# Antibody mutations against a bacterial nucleotidyltransferase domain protein

The target is a bacterial protein containing a polymerase beta nucleotidyltransferase domain. Its site spans strands, helices and loops, mixing leucines with polar and charged side chains.

Target sequence: MKFEIKENLKNLRLETIEDLKRFLKEFFKNEQVNIYLFGSRAREDNTPFSDVDIGFLADHDISDKLVLLREVLEESNFPYKVDLVDLSSNGELLKIALKEGKRWL

Starting antibody Fv: VH: EVQLVQSGAEVKKPGSSVKVSCKASGGIFSNNAYSWVRQAPGQGLEWMGAILPILDTTNYAQKFQGRVTITADESTSTAYMELSSLRSEDTAVYYCARDLSSIYYLFYWGQGTLVTVSS VL: NFMLTQPHSVSESPGKTVTISCTRSSGDIGDDRVQWYQQRPGSAPTTVIYESDLRQSGVPDRFSGSIDSSSNSASLTISGLKTEDEADYYCQSYDEDLGVVIFGGGTKLTVL

Co-folded model of the target and the binder:
């Protein structure tokens, strides 16, 4: 699993935010997880180099998968800093993501 | 595991009201949306409305606006649908369904509750 | 609101492939906004496909979903058809601006 994901990352062009969206859809395709873009990019008041704030919501524990995802993105050539947030136990951040975020998955 | 268990079948007279319950287990109750869908005998699925407790928002299909009230009680992990001014054409099986955070998806369904409206 | 139109019935032989269409009357159908439900007689519906092409947990991979933007339609495809696939199938989408859910009229699948 981890080795296979890292090999697939080497062949993936991960340059744009839309590329990140497609990657996350594939990364979680066998698992029910809601994914939200939120923060300044969702509000469309960002700068070109603003962080990419991504929220994850599930009814099951995804902490190990988020650790793996963080490692994969840190080892990639993706040009933006990505903040990965678990919304499942943070109701206030979940409300923010639901009110002003963009659902990606 | 996710389960939705609905209250039992009811027989009602025209002009009365019915309140169907849907007890949820699994996950965090308020992070999930709860939809109500009905199906008249031999007919298709008809969405009535939904509630998302974490945002305290409720949406209703226009056809049912003014007759349906959808509520949620977090302390009992139970969603409710109340339909008033019942008519014979309201005879149907009433389903609750749930999805994590979105009223637009109905991933898990209750067993259904038959409501019969007859004089 | 928009409407979702499905054929009233389809039939096909065991082992063959069937496709059930779902056409949206107005507005863009979108690439990821269609769900498919299976309902066997006397049973509650169960989710088969969500977000147009993702299978719900436990659904065999012979079930697939797709979008055709040019015809503004979604399709549910069932390959290797089995007699247990005989059921009613509903497509469903939504209107975010109005905050409503819309079901198709349903398709009865008969396996002959």
């Amino acid at each position: 699993m981890k080795f296979e994901i890292k090999e697939n990352l080497k062949n993936l062009r991960l340059e744009t935010i839309e590329d990140l969206k497609r990657f996350l859809k594939e990364f979680f395709k066998n698992e029910q997880v809601n994914i939200y873009l939120f923060g300044s990019r969702a509000r469309e008041d960002n700068t070109p180099f603003s962080d990419v704030d991504i929220g994850f919501l599930a009814d099951h524990d995804i902490s190990d998968k988020l650790v793996l995802l963080r490692e994969v993105l840190e080892e990639s050539n993706f040009p933006y800093k990505v903040d990965l947030v678990d919304l499942s136990s943070n109701g206030e951040l979940l409300k923010i993501a639901l009110k002003e975020g963009k659902r990606w998955l | 595991e996710v389960q939705l268990v609905q209250s039992g079948a009811e027989v009602k007279k025209p002009g009365s009201s019915v309140k169907v319950s849907c007890k949820a287990s699994g996950g965090i109750f308020s992070n999930n949306a709860y939809s109500w869908v009905r199906q008249a005998p031999g007919q298709g699925l008809e969405w009535m409305g939904a509630i998302l407790p974490i945002l305290d928002t409720t949406n209703y299909a226009q056809k049912f606006q003014g007759r349906v009230t959808i509520t949620a009680d977090e302390s009992t992990s139970t969603a409710y649908m109340e339909l008033s001014s019942l008519r014979s054409e309201d005879t149907a099986v009433y389903y609750c369904a749930r999805d994590l955070s979105s009223i637009y998806y109905l991933f898990y369904w209750g067993q259904g509750t038959l409501v019969t409206v007859s004089s | 609101n928009f409407m979702l139109t499905q054929p009233h019935s389809v039939s096909e032989s065991p082992g063959k492939t069937v496709t059930i269409s779902c056409t949206r009357s107005s507005g863009d159908i979108g690439d990821d906004r269609v769900q498919w439900y299976q309902q066997r007689p006397g049973s509650a519906p169960t989710t088969v496909i969500y977000e147009s092409d993702l299978r719900q947990s436990g659904v065999p991979d012979r079930f697939s979903g797709s979008i055709d933007s040019s015809s503004n339609s979604a399709s549910l495809t069932i390959s290797g058809l089995k007699t247990e696939d005989e059921a009613d199938y509903y497509c469903q989408s939504y209107d975010e601006d109005l905050g409503v859910v819309i079901f198709g009229g349903g398709t009865k699948l008969t396996v002959l």

Numbering is sequential along each chain. Every structure and binding outcome here is a computational prediction, not a measurement. Each trial is compared with the reference, the best design so far.

## Heavy-chain Leu100Val

Q: Leu100 in CDR-H3 rests against target Leu57, Ala58 and Asp59, and its backbone hydrogen-bonds to target Asn34. After Leu100Val, does the antibody bind more or less avidly?

A: Apparently neither; predicted binding looks unchanged. Valine loses only the target Ala58 contact, so a shorter hydrophobic side chain seems adequate. The reference stays.

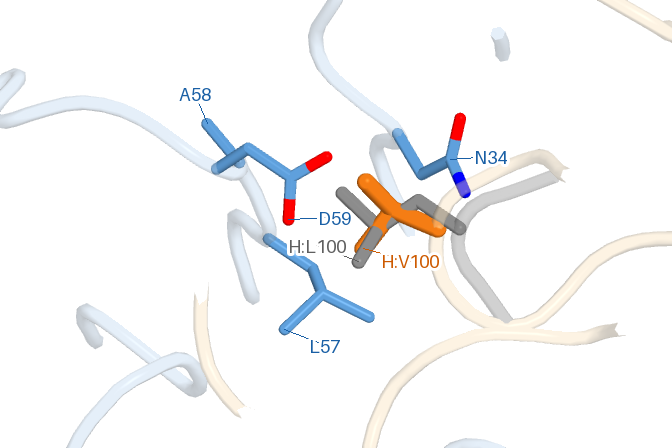
Heavy-chain Leu100Val (old side chain gray, new orange) with target Asn34, Leu57, Ala58 and Asp59 (blue). In every panel, a dashed line is a polar contact in that particular model; only those that persist from model to model count as bonds in the text.

## Heavy-chain Asn31Ile/light-chain Glu51Asp

Q: Heavy-chain Asn31 hydrogen-bonds to the target's Ser88 backbone and touches its Leu94. Light-chain Glu51 forms a salt bridge with target Arg103 and touches target Leu105. Is Asn31Ile/Glu51Asp tolerated without loss of affinity?

A: No, predicted affinity falls, and both are dropped. Isoleucine meets target Leu57 and Leu94 without the hydrogen bond, while aspartate pairs with target Lys25 instead. Either change could be responsible.

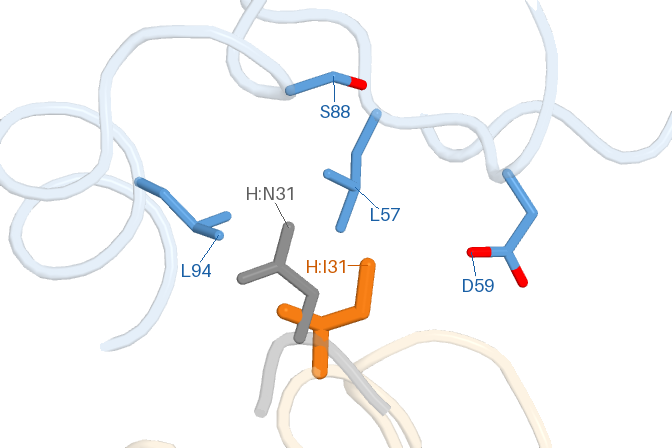
Heavy-chain Asn31Ile with target Leu57, Ser88 and Leu94.

## Light-chain Asp53Tyr

Q: Asp53 in CDR-L2 forms a salt bridge with target Lys25. Does Asp53Tyr impair binding?

A: No; modelled binding is left intact. Tyrosine finds no lasting contact, suggesting that this bridge adds little. The reference keeps aspartate.

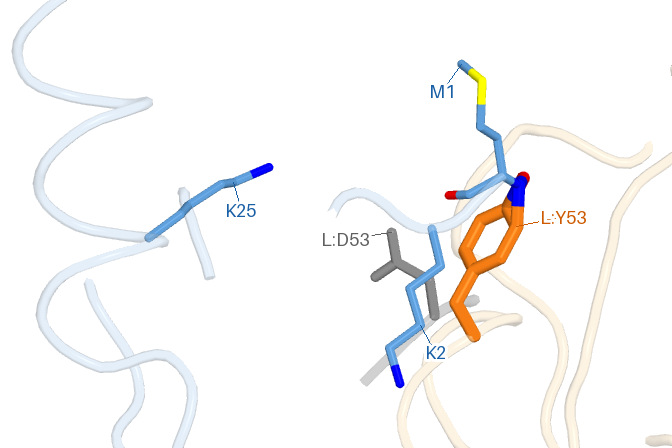
Light-chain Asp53Tyr with target Met1, Lys2 and Lys25.

## Heavy-chain Asn32Tyr

Q: Asn32 in CDR-H1 hydrogen-bonds to target Asp59. After Asn32Tyr, is binding more or less avid?

A: More avid, the prediction suggests, and this becomes the reference. Tyrosine lies against target Leu57 and Asp59 and hydrogen-bonds to the target's Ala58 backbone. Its ring probably buries more surface while its hydroxyl preserves polar bonding.

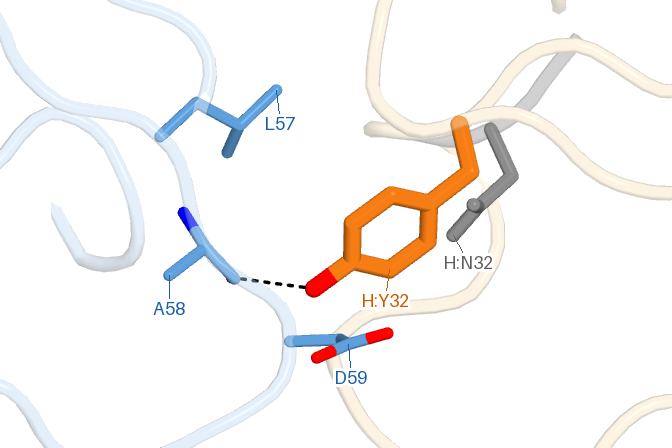
Heavy-chain Asn32Tyr with target Leu57, Ala58 and Asp59.

## Light-chain Leu54Phe

Q: Leu54 in CDR-L2 only grazes target Lys29 and Leu105. Is Leu54Phe tolerated without loss of affinity?

A: Yes, and computed affinity even improves, so it is carried forward. Phenylalanine settles against target Lys29, Asn30 and Leu105, probably filling space that leucine leaves open. Light-chain Tyr50 and Arg55 also gain hydrogen bonds to target Asn30.

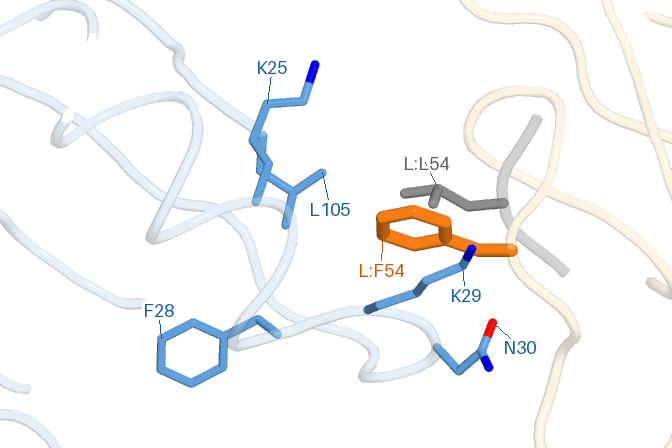
Light-chain Leu54Phe with target Lys29, Asn30 and Leu105.

## Heavy-chain Tyr104Gly/light-chain Tyr94Glu

Q: Heavy-chain Tyr104 in CDR-H3 leans on target Arg103; light-chain Tyr94 in CDR-L3 has no consistent target contact. Does Tyr104Gly/Tyr94Glu impair binding?

A: No, it improves predicted binding, and both enter the reference. Glycine gives up the contact, while glutamate forms a salt bridge with target Arg103. The gain could reflect charge pairing or a less crowded loop; this trial cannot separate them.

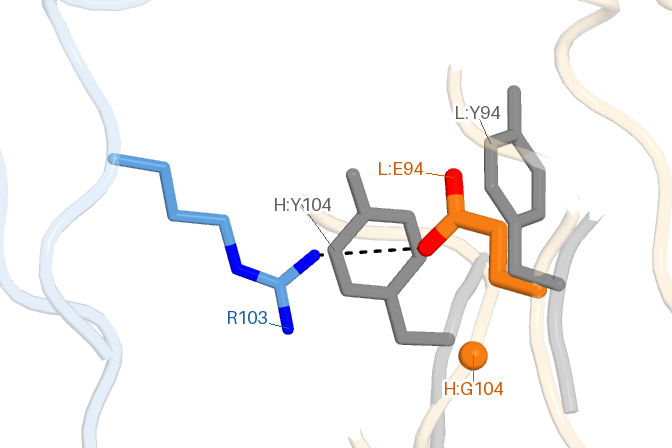
Heavy-chain Tyr104Gly/light-chain Tyr94Glu with target Arg103.

## Heavy-chain Ser102Leu

Q: Ser102 in CDR-H3 hydrogen-bonds to target Asn34 and Arg103. After Ser102Leu, does the antibody bind more or less avidly?

A: Far less avidly, by prediction, so serine stays. Leucine touches target Asn34, Tyr36 and Arg103, but the hydrogen bonds vanish. This polar spot seems to need a small hydrogen-bonding residue.

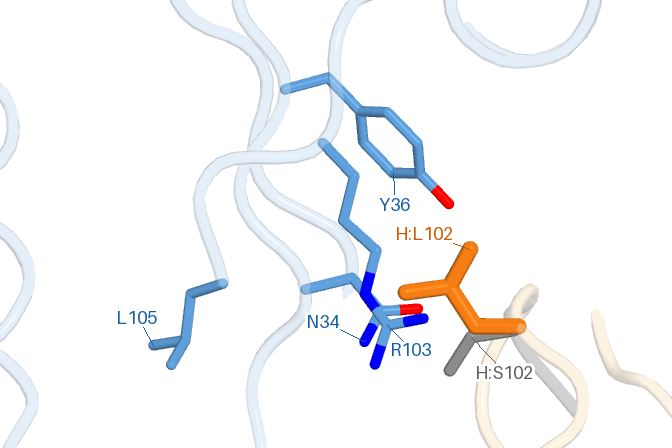
Heavy-chain Ser102Leu with target Asn34, Tyr36 and Arg103.

## Light-chain Arg55Leu

Q: Arg55 in CDR-L2 hydrogen-bonds through its backbone to target Asn30. Is Arg55Leu tolerated without loss of affinity?

A: Yes, with expected affinity unchanged. Leucine makes the same backbone bond, which probably explains why the side chain matters little. The reference stands.

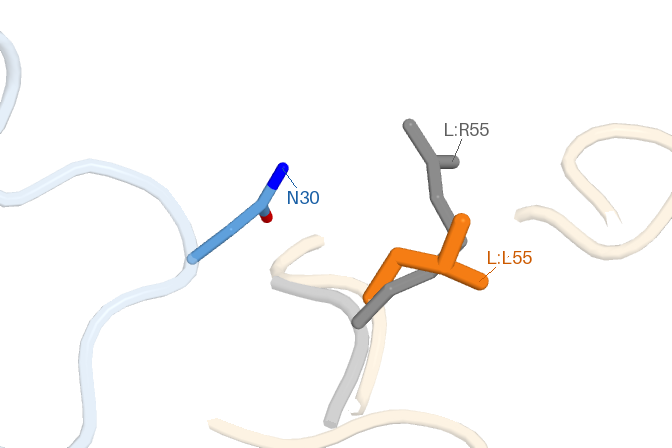
Light-chain Arg55Leu with target Asn30.

## Heavy-chain Phe107Asp/light-chain Tyr50Asp

Q: Heavy-chain Phe107 in CDR-H3 lies against target Gln32. Light-chain Tyr50, a framework residue, hydrogen-bonds to the target backbone at Asn30, Glu31 and Gln32. Does Phe107Asp/Tyr50Asp impair binding?

A: Yes, modelled binding is severely impaired, and neither is kept. Heavy-chain Asp107 sits near the like charge of target Asp59, and light-chain Asp50 scarcely reaches target Gln32. Repulsion and lost contacts may both contribute.

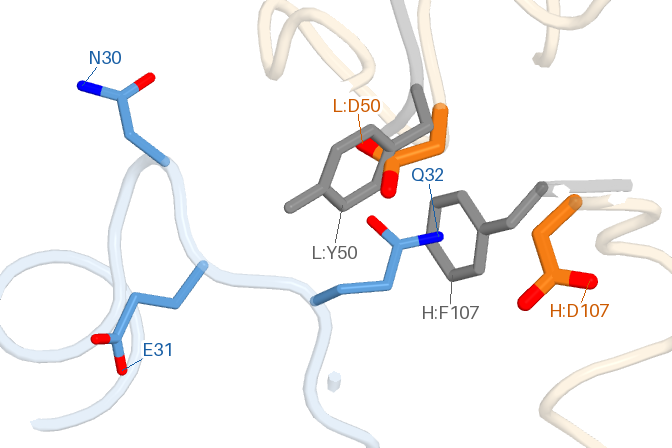
Heavy-chain Phe107Asp/light-chain Tyr50Asp with target Asn30, Glu31 and Gln32.

## Light-chain Glu94Tyr

Q: Light-chain Glu94 pairs with target Arg103. After Glu94Tyr restores the starting residue, is binding more or less avid?

A: Apparently neither; computed binding looks unchanged, and glutamate stays. Tyrosine holds no target contact, so the salt bridge seems dispensable. This points to heavy-chain Tyr104Gly as the likelier source of the earlier gain.

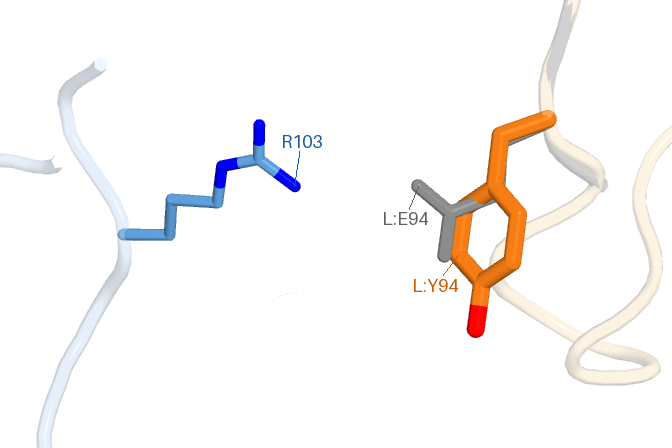
Light-chain Glu94Tyr with target Arg103.

## Light-chain Arg33Asp

Q: Arg33 in CDR-L1 lies against target Arg103, despite their like charges, and hydrogen-bonds to its backbone. Is Arg33Asp tolerated without loss of affinity?

A: No, predicted affinity drops sharply, so arginine stays. Aspartate makes no stable contact. Its charge complements the target's, but it is probably too short to replace arginine's packing and hydrogen bond.

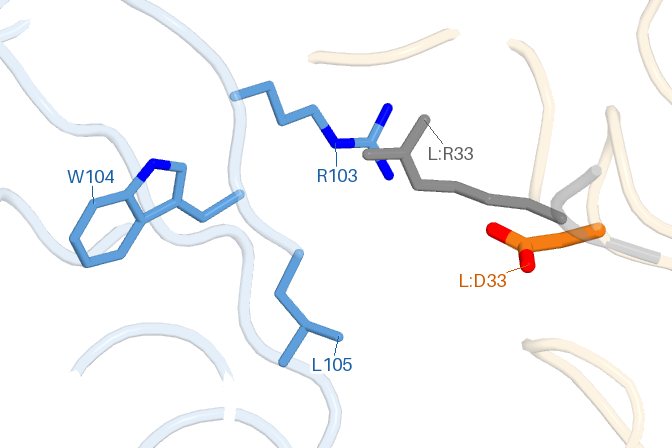
Light-chain Arg33Asp with target Arg103, Trp104 and Leu105.

## Heavy-chain Leu52Ile/light-chain Asp53Glu

Q: Heavy-chain Leu52 in CDR-H2 touches target Leu98, and light-chain Asp53 now pairs with target Lys29. Does Leu52Ile/Asp53Glu impair binding?

A: Yes, computed binding is greatly impaired, and both are dropped. Isoleucine only brushes target Leu98, and glutamate loses the bridge. The earlier tolerance of light-chain Asp53Tyr casts suspicion on isoleucine's different branching, but neither mutation is tested alone.

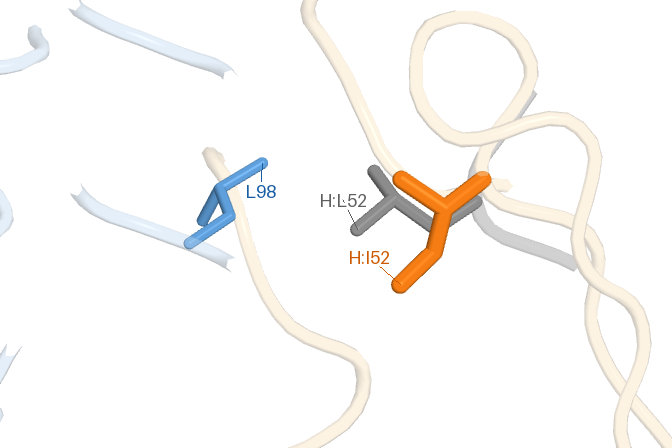
Heavy-chain Leu52Ile with target Leu98.

## Heavy-chain Ser101Trp

Q: Ser101 in CDR-H3 hydrogen-bonds to target Asn34 and Tyr36 and touches target Leu98. After Ser101Trp, does the antibody bind more or less avidly?

A: Much less avidly in the model, so serine stays. Tryptophan reaches target Leu57 and Leu98 but forfeits serine's hydrogen bonds. Its bulk probably also unsettles the neighboring residues.

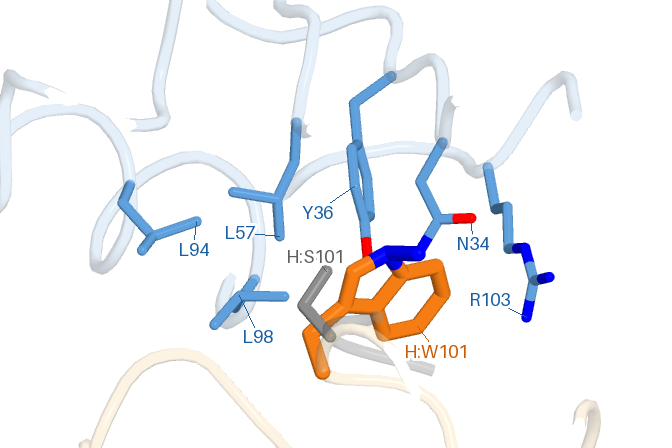
Heavy-chain Ser101Trp with target Asn34, Tyr36, Leu57 and Leu98.

## Heavy-chain Phe107Ser

Q: Heavy-chain Phe107 rests against target Gln32. Is Phe107Ser tolerated without loss of affinity?

A: No, much of the predicted affinity is lost, and the reference stands. Serine hardly meets target Gln32, and heavy-chain Ser102 loses its bonds to target Asn34. The ring may brace CDR-H3, since removing it is costly even without adding a charge.

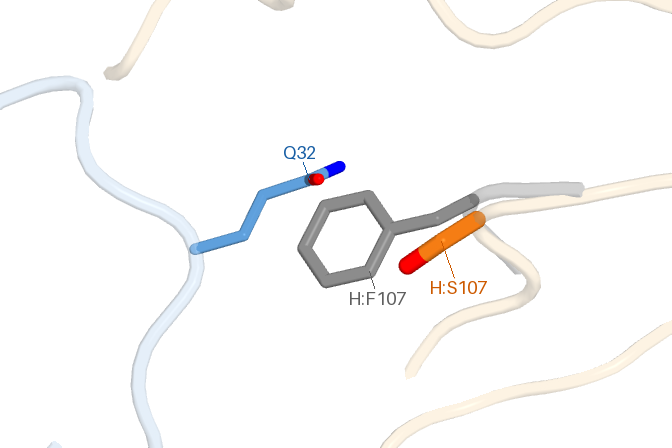
Heavy-chain Phe107Ser with target Gln32.

## Light-chain Glu51Leu

Q: Glu51 in CDR-L2 now forms a salt bridge with target Lys25 and touches target Leu105. Does Glu51Leu impair binding?

A: Yes, binding is expected to suffer badly, so glutamate stays. Leucine still touches target Leu105 but cannot form the bridge, suggesting that packing alone is insufficient beside this basic patch.

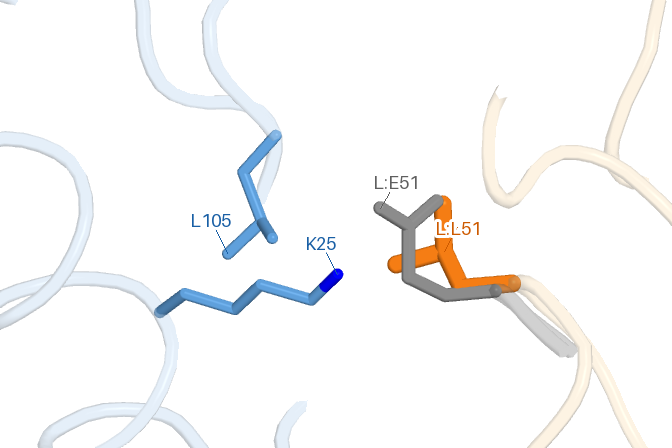
Light-chain Glu51Leu with target Lys25 and Leu105.

## Heavy-chain Tyr105Trp/light-chain Gln56Asn

Q: Heavy-chain Tyr105 in CDR-H3 lies against target Arg103 and Leu105, hydrogen-bonding to the former. Light-chain Gln56 in CDR-L2 hydrogen-bonds to target Gln32. After Tyr105Trp/Gln56Asn, is binding more or less avid?

A: Apparently neither; modelled binding is about the same, and the reference stays. Tryptophan contacts target Val33 and Leu105, while asparagine keeps the bond to target Gln32. New packing may offset the lost arginine contacts.

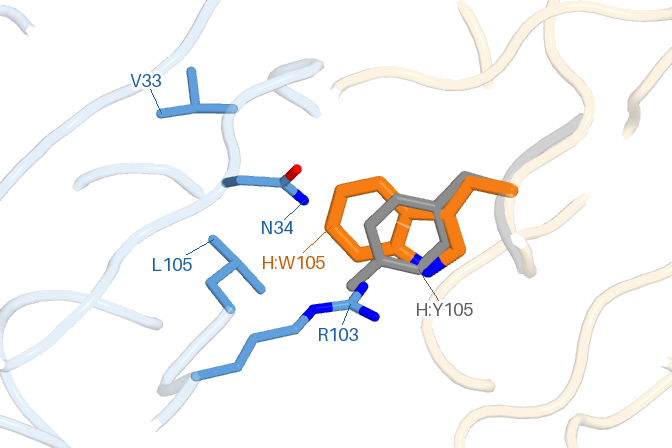
Heavy-chain Tyr105Trp with target Val33, Arg103 and Leu105.

## Light-chain Tyr50Ile

Q: Light-chain Tyr50 hydrogen-bonds to the target backbone from Asn30 to Gln32. Is Tyr50Ile tolerated without loss of affinity?

A: No, computed affinity falls steeply, so tyrosine stays. Isoleucine has no lasting hold on the target. Like aspartate earlier, it probably lacks the reach that brings tyrosine's hydroxyl to this loop.

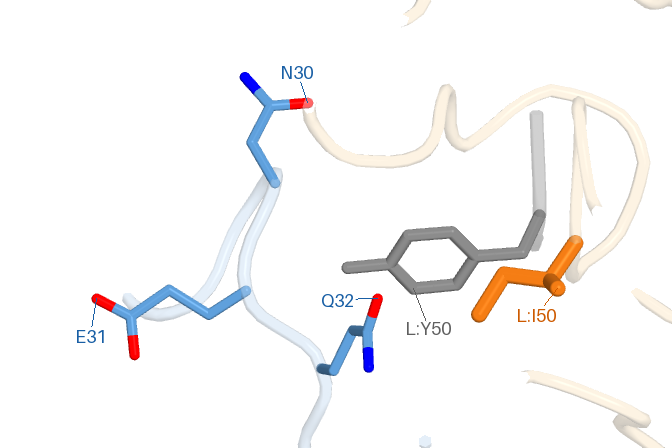
Light-chain Tyr50Ile with target Asn30, Glu31 and Gln32.

## The final design and what the target wants

The best design carries heavy-chain Asn32Tyr/Tyr104Gly and light-chain Leu54Phe/Tyr94Glu. It is predicted to bind far better than the start, with a confidently modelled interface.

Final sequence: VH: EVQLVQSGAEVKKPGSSVKVSCKASGGIFSNYAYSWVRQAPGQGLEWMGAILPILDTTNYAQKFQGRVTITADESTSTAYMELSSLRSEDTAVYYCARDLSSIGYLFYWGQGTLVTVSS VL: NFMLTQPHSVSESPGKTVTISCTRSSGDIGDDRVQWYQQRPGSAPTTVIYESDFRQSGVPDRFSGSIDSSSNSASLTISGLKTEDEADYYCQSEDEDLGVVIFGGGTKLTVL

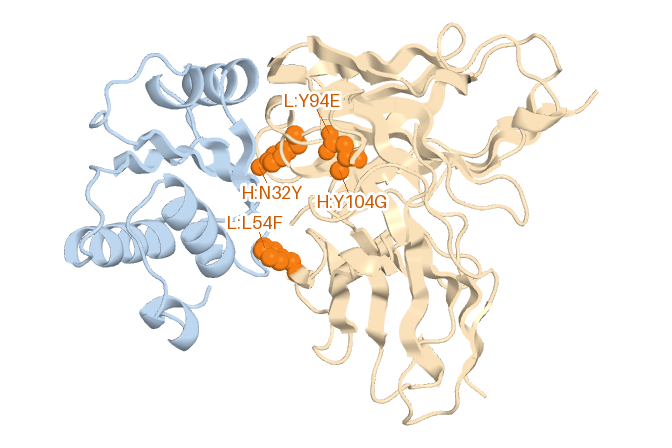
The final complex, with the target pale blue, the antibody pale orange and side chains that differ from the start as orange spheres.

The predictions favor small hydrogen-bonding residues at heavy-chain 101 and 102, facing target Asn34, Tyr36 and Arg103. Around them they favor aromatic rings: heavy-chain Tyr32 against target Leu57, and heavy-chain Phe107 with light-chain Tyr50 and Phe54 along the target loop from Lys29 to Gln32. They also favor light-chain Glu51 near target Lys25 and the long light-chain Arg33 at the target's Arg103 backbone. Less directly, they support glycine at heavy-chain 104 and leucine at heavy-chain 52.

The predictions argue against bulky replacements for the central serines, shrinking heavy-chain Phe107 or light-chain Tyr50, and choosing residues by charge alone. Salt bridges appear unequal: light-chain 53 and 94 each accept tyrosine with little predicted change, whereas light-chain 51 does best with glutamate.